Side-chain replacements in a minibinder against thioredoxin

A tryptophan on a strand of this Actinomycetes thioredoxin marked the binding site, forming a hydrophobic patch with nearby phenylalanine, leucine and alanine residues. An 81-residue helical minibinder was modelled with its third helix across that patch.

Target sequence: MATTDLTTETFEQTLKDNDIVLVDWWASWCGPCRMFAPIFEQVSESNEDIVFGKVDTEAEVQLASAAQITSIPTLMAFREGIMVFRESGALPAQALEQLIEQIRGLDMDDVRRQVEEAQAESEAGAAAADSGAGGSSQAG

Starting binder sequence: SKEEANKKREELFKKFQKLVKAGEKDFTKEVEKKFLELYKEMEEVLKNLEPSSDSYALMQLLYEINLFYYIKFKIKRKKKQ

Co-folded model of the target and the binder:
């Protein structure tokens, strides 16, 4: 199986367990989704180190809502659990391959630094507006 | 409870939608401040959820998307300045 169905129950663990995860958000009534699905599957066959996940937005209403899916198809990419790409619309195979090569080439030290800076700015901003925010932990 | 977590997530989701629309129009410092406040609310909700639960997974995803748009808008504003 080159692609895999993702559900609310498996989504987060899939992101944790895999370096690169692509996600195709689709629905059976969506014509462009049906055109993109074979492209997604085709490209997955040459990128076996990447999880090509599919989410049925009709079956996973809460997950799609949490993902802010407002049009389909939507393609997301996560690397090390960090979202690094999000766009609506189908891609031709060549564009999807080019996107994958860009994701593989990301400077993940820089990506992590940008996330850390945003989190630090969030903590500082929250502290200024709401005293007592200091000392918060990311541990869930 | 799961019902309370879903309710809270839907509330934060609506705030997020408004902020994304506002940021797409003009990512002002006021909009940025509201993004930071929303991020903090999401973090507090996550602290009260079991990490293995569906509620946590859904909230974590919304949190990651909020962070993605915040960084995207910050970078875009810096390039225009």
């Amino acid at each position: 199986m080159a692609t895999t169905d993702l559900t609310t129950e498996t989504f987060e663990q899939t992101l944790k367990d895999n370096d690169i995860v692509l996600v195709d958000w689709w629905a059976s009534w969506c014509g462009p989704c049906r055109m993109f699905a074979p492209i997604f599957e085709q490209v997955s066959e040459s990128n076996e180190d990447i999880v090509f996940g599919k989410v049925d937005t009709e079956a996973e209403v809460q997950l799609a809502s949490a993902a802010q899916i407002t049009s389909i198809p939507t393609l997301m990419a996560f690397r090390e659990g960090i979202m690094v790409f999000r766009e609506s619309g189908a891609l031709p195979a060549q564009a999807l391959e080019q996107l994958i090569e860009q994701i593989r080439g990301l400077d993940m030290d820089d990506v992590r630094r940008q996330v850390e800076e945003a989190q630090a700015e969030s903590e500082a901003g929250a502290a200024a507006a709401d005293s007592g925010a200091g000392g918060s932990s990311q541990a869930g | 409870s799961k019902e309370e977590a879903n309710k809270k997530r839907e509330e934060l989701f609506k705030k997020f939608q408004k902020l994304v629309k506002a940021g797409e129009k003009d990512f002002t410092k006021e909009v940025e401040k509201k993004f930071l406040e929303l991020y903090k609310e999401m973090e507090e909700v996550l602290k009260n959820l079991e990490p293995s639960s569906d509620s946590y997974a859904l909230m974590q995803l919304l949190y990651e998307i909020n962070l993605f748009y915040y960084i995207k808008f910050k970078i875009k504003r810096k390039k225009k300045q």

Every structure and binding outcome described here came from computation, and none was measured in an experiment. Each design was made from, and compared with, the parent sequence, meaning the best one up to that point.

1. Computed for Y70Q: much weaker binding to the target. On the binder's third helix, Y70 had rested against target A118 and hydrogen-bonded to target E121. Glutamine can also form hydrogen bonds, but it lacks the ring's reach and flat surface, which may have been what this spot needed. The variant could not be placed reliably, and the starting sequence remained the parent.

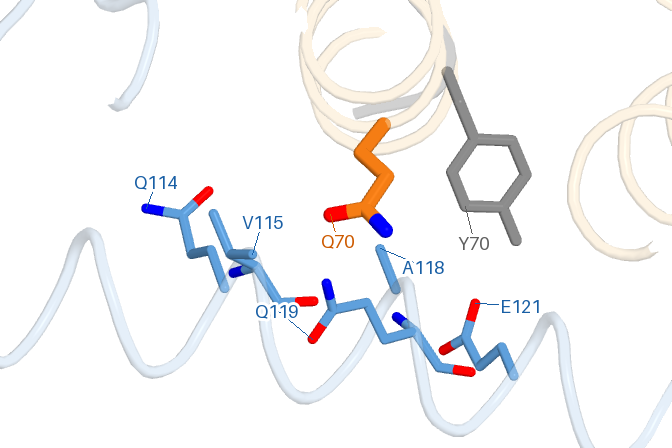
Y70Q laid onto the parent's pose, with the old side chain gray, the new one orange and target residues, including A118 and E121, blue. Throughout, dashed lines are the polar contacts of just the one model drawn; only those that persist from model to model count as bonds in the text.

2. With F68W, predicted binding deteriorated versus the parent sequence. Binder F68, on the third helix, had lain along the target strand from M83 to R86. The larger tryptophan perhaps fitted that surface less well, although no dependable pose was available to show it. F68 was kept.

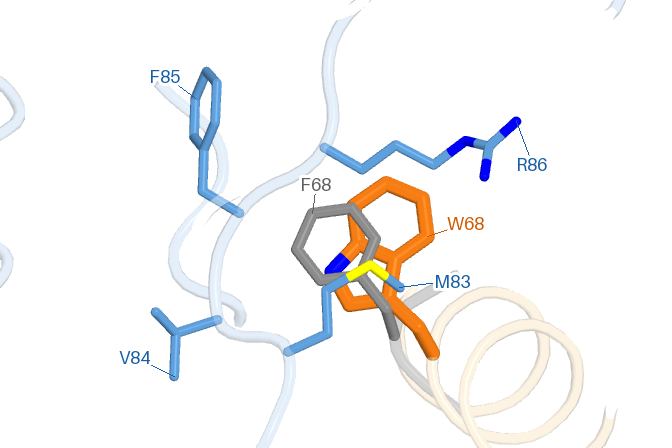
F68W beside target M83, V84, F85 and R86.

3. In the calculations, L67F appeared to compromise binding. Leucine at this third-helix position had packed against target V115. Phenylalanine is also hydrophobic, so its bulk or rigid shape was a plausible cause, but the variant's placement was uncertain. The replacement was dropped.

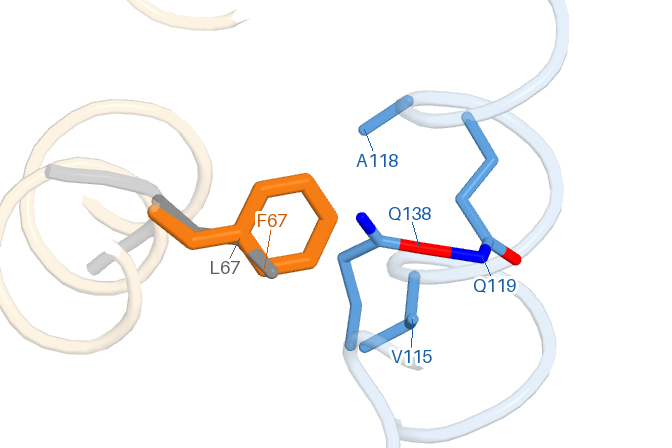
L67F near target V115, A118 and Q119.

4. Computed for Y39M: much tighter binding to the target. On the binder's second helix, tyrosine had touched only target Q119, whereas methionine lay against A118, Q119 and S122. Its flexible chain probably followed the target helix better than a rigid ring could. Binder Q60 also gained contact with target E12, and this design became the parent sequence.

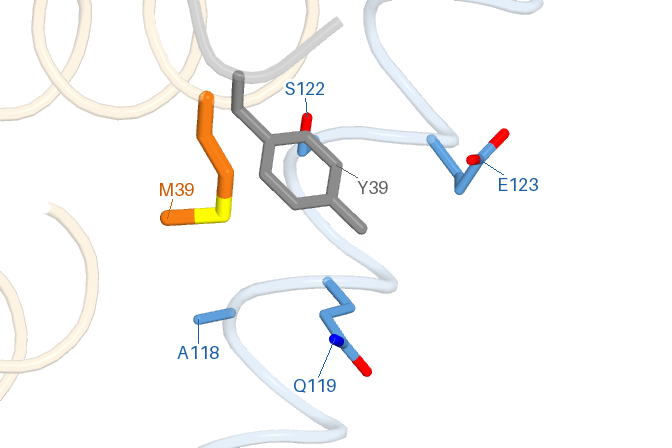
Y39M with target A118, Q119, S122 and E123.

5. With K40S+L58Q+Y63T, modelled binding deteriorated sharply versus the parent sequence. Binder K40, on the second helix, had touched target A126 and shared a backbone hydrogen bond with target S122. On the third helix, L58 had nestled among target T8, Q62, L63 and A66, while Y63 had hydrogen-bonded to target Q119. Lost hydrophobic packing or shorter reach could have been responsible, but the variant had no trustworthy pose and the effects could not be separated. All three replacements were discarded.

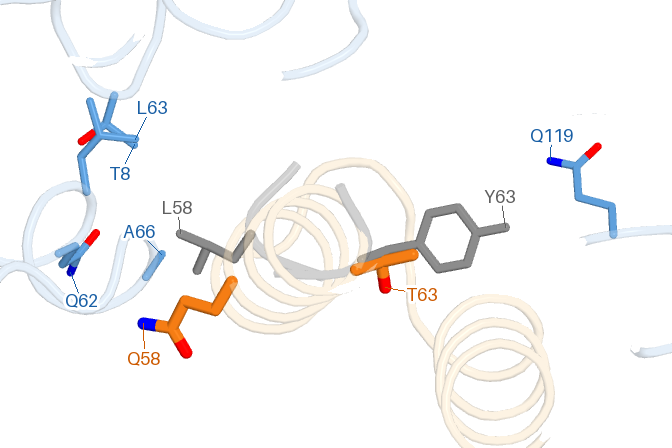
L58Q and Y63T with target T8, Q62, L63, A66 and Q119.

6. By prediction, F16L+D54N+Q60A appeared to boost binding. On the binder's first helix, L16 kept phenylalanine's contact with target Q68. On the third, D54 had held a negative charge near target E9; neutral N54 hydrogen-bonded to that glutamate and still touched target T8. Binder A60 only grazed target E12, where glutamine had packed, and binder F13 gained a backbone hydrogen bond to target Q68. Relief of charge repulsion was a reasonable explanation, though it was never tested alone. All three replacements were carried forward.

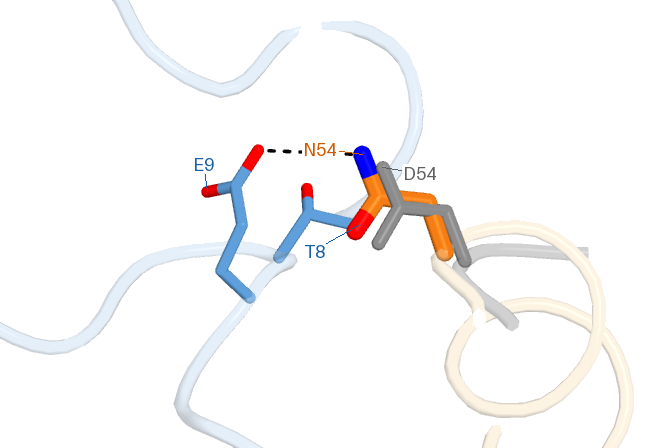
D54N beside target T8 and E9.

7. Computed for N54F: much weaker binding to the target. Phenylalanine still packed against target T8 and E9, but the hydrogen bond to E9 disappeared, and binder L61 lost contact with target W25. This suggested that a small polar group suited the acidic neighbour better than a bulky ring did. N54 stayed.

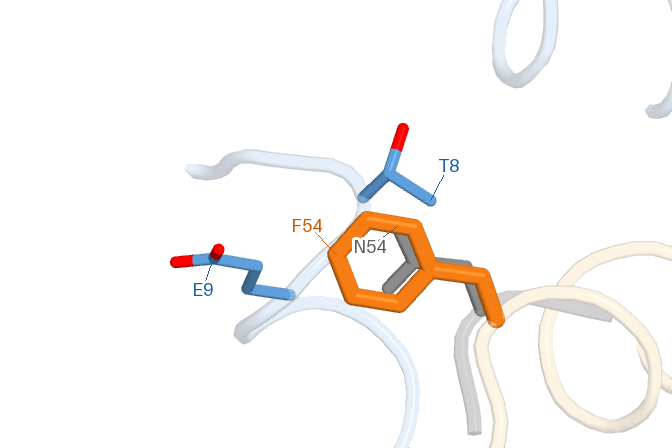
N54F beside target T8 and E9.

8. With Y63N, predicted binding fell far below that of the parent sequence. Binder Y63 had hydrogen-bonded to target Q119, while asparagine, presumably too short, found no lasting partner. The pose shifted, separating binder N54 from target E9 and binder L58 from target T8. Tyrosine may therefore have helped position the whole helix, and it was retained.

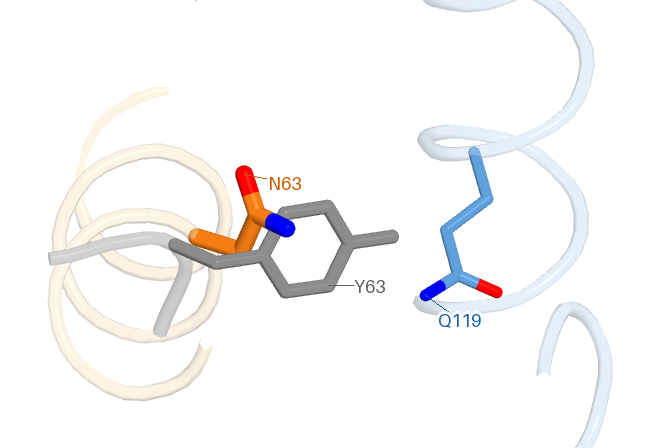
Y63N near target Q119.

9. In the model, K74H appeared to compromise binding severely. Binder K74, late in the third helix, had formed a salt bridge with target E121 in the starting design but only brushed it in the parent. Histidine is shorter and mostly uncharged, so some attraction may have been lost. That faint contact did not explain so large a drop, and the variant gave no reliable pose. K74 was kept.

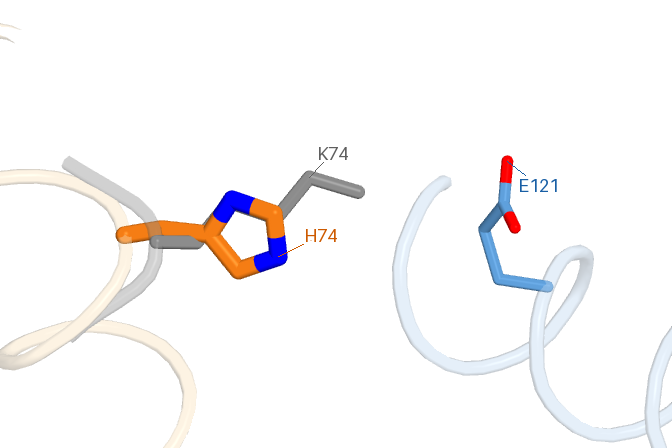
K74H laid onto the parent's pose near target E121.

10. Computed for K40I+E44N+F68M: much weaker binding to the target. On the binder's second helix, I40 touched target S122 and E123 in addition to lysine's partner, A126, and position 44 made no stable contact before or after. Binder M68 kept target M83 and R86 but lost F85. Reduced coverage of the strand may have outweighed the added packing, although no single replacement could be blamed. The parent was unchanged.

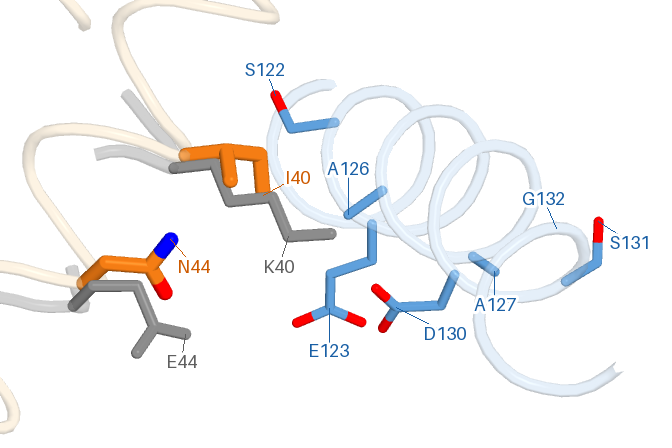
K40I and E44N with target residues including S122, E123 and A126.

11. With F13E, predicted binding improved over the parent sequence. On the binder's first helix, phenylalanine had leaned on target S65 and Q68. Glutamate packed against target S65 and A66, hydrogen-bonded to S65 and to the A66 backbone, and preserved the backbone bond to target Q68. Binder I65 also gained contact with that glutamine. This polar edge seemed to favor a hydrogen-bonding side chain, and the design became the parent sequence.

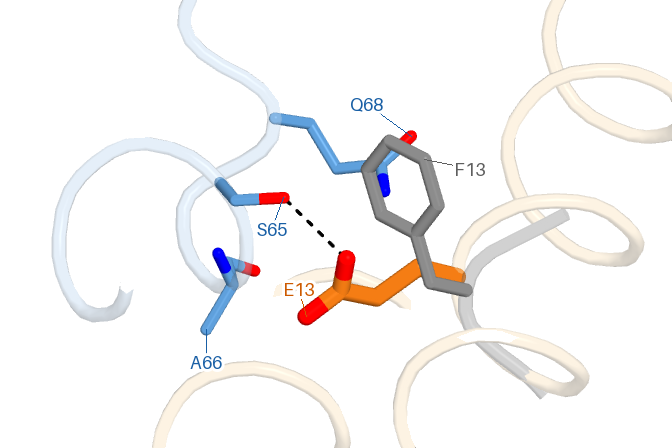
F13E with target S65, A66 and Q68.

12. In the calculations, Y69E appeared to compromise binding badly. Binder Y69, on the third helix, had both packed against and hydrogen-bonded to target R86. Glutamate might in principle pair with arginine, but charge apparently could not substitute for the ring's surface and reach. No convincing pose emerged, and Y69 stayed.

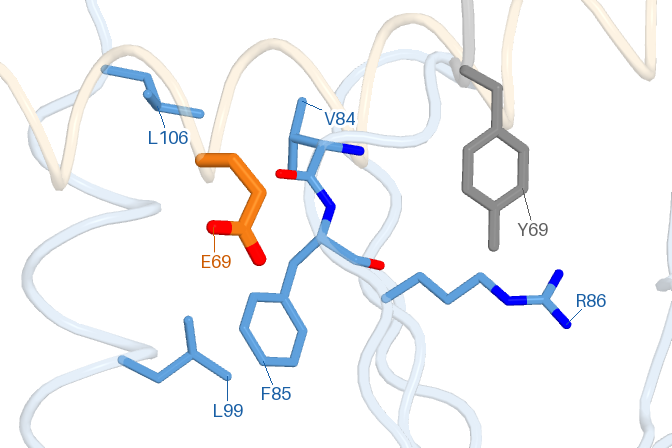
Y69E laid onto the parent's pose near target V84, F85 and R86.

13. Computed for K14Q: essentially unaltered binding to the target. Neither lysine nor glutamine at this first-helix position made a persistent contact with the target, which probably explained why removing the charge mattered so little. The replacement was not carried forward.

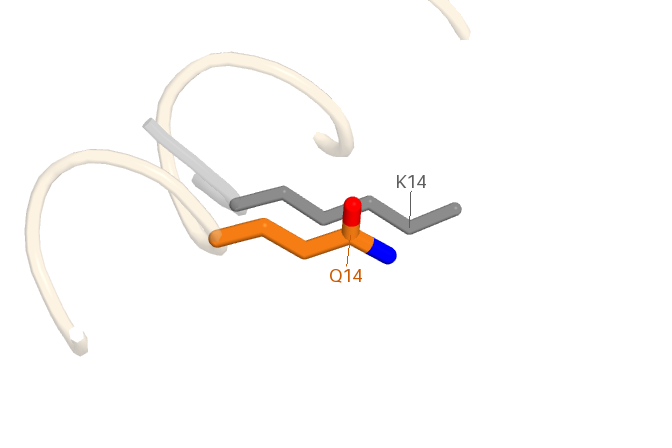
K14Q, with no target residue close enough to be drawn.

14. With Y56F, modelled binding deteriorated steeply versus the parent sequence. The replacement removed only a hydroxyl from a third-helix residue that had scarcely touched target E12. The contacts did not account for the loss, and the variant could not be positioned with confidence. Y56 was retained.

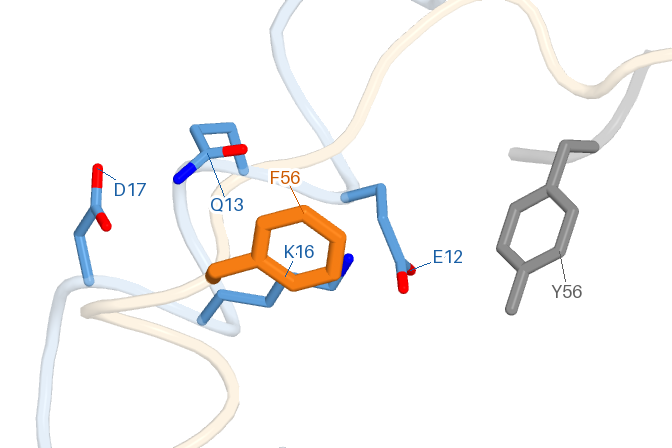
Y56F laid onto the parent's pose near target E12, Q13, K16 and D17.

15. By prediction, I65L appeared to be neutral. On the binder's third helix, leucine kept isoleucine's contacts with target A67, Q68 and M83 and added R86, while binder L62 lost its contact with target Q68. The site seemed to accept either shape of a medium-sized hydrophobic side chain. The parent kept I65.

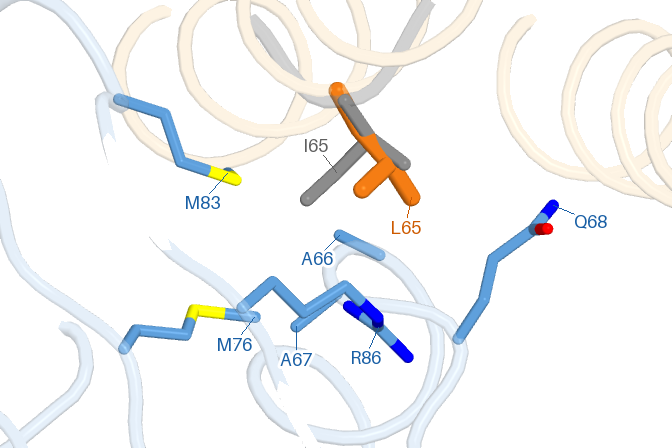
I65L among target residues including A67, Q68, M83 and R86.

16. Computed for E64N: about the same binding to the target. Binder E64, on the third helix, had only skimmed target G81, I82 and M83. Asparagine packed against target F78 and hydrogen-bonded to the backbone of G81 and M83, but the salt bridge between binder K40 and target E123 was lost. Gains and losses may have cancelled, and E64 stayed.

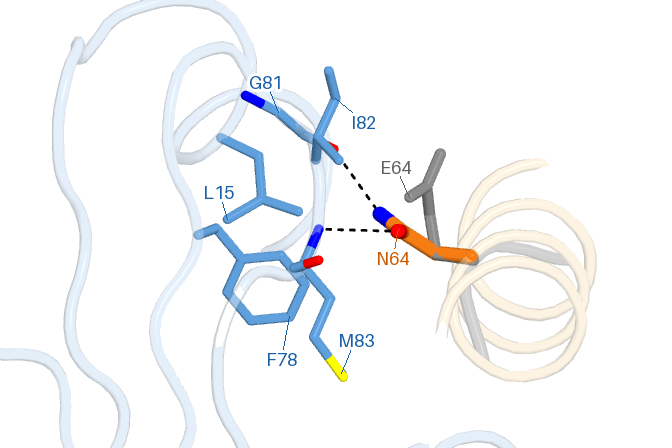
E64N with target residues including F78, G81, I82 and M83.

17. With L16K+K40E+L58A, predicted binding deteriorated greatly versus the parent sequence. Binder K16 still touched target Q68 and added a hydrogen bond to it. Binder E40 lost lysine's salt bridge to target E123 and rested on target A126. Binder A58 hardly reached target Q62, L63 and A66 and no longer met T8. Binder L61 and I65 also lost target A66 and Q68, respectively. Thinner packing and the reversed charge were both plausible causes, and none of the replacements was kept.

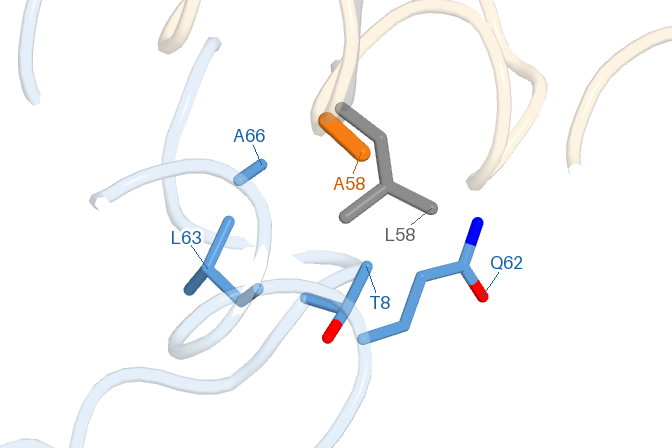
L58A with target T8, Q62, L63 and A66.

Design 11 was the best overall. It carried F13E+F16L+Y39M+D54N+Q60A, had a confidently modelled interface and was predicted to bind far better than the start.

Final binder sequence: SKEEANKKREELEKKLQKLVKAGEKDFTKEVEKKFLELMKEMEEVLKNLEPSSNSYALMALLYEINLFYYIKFKIKRKKKQ

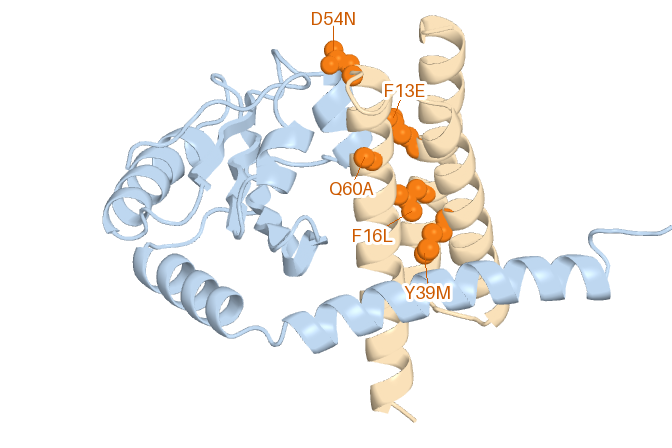
The whole final complex, with the target pale blue, the binder pale orange and the side chains that differ from the start as orange spheres.

For this target, the predictions favored a hydrophobic face on the binder's third helix. Binder L61, never varied, covered the patch around target W25, flanked by L58 and by isoleucine or leucine at 65. Binder F68 lined the target strand, and L67 met target V115. Tyrosines were preferred at binder positions 63, 69 and 70, facing target Q119, R86 and A118, respectively. Around this core, the models favored flexible methionine at 39, a hydrogen-bonding glutamate at 13 beside target S65, and a small neutral amide at 54 beside target E9.

The predictions argued against shortening those tyrosines to polar side chains, putting phenylalanine at binder position 54 or 67, or enlarging F68 to tryptophan. They also favored leaving binder Y56 and K74 alone, despite their faint contacts. Keeping binder K40 and L58 looked prudent too, although both were only ever replaced alongside other residues.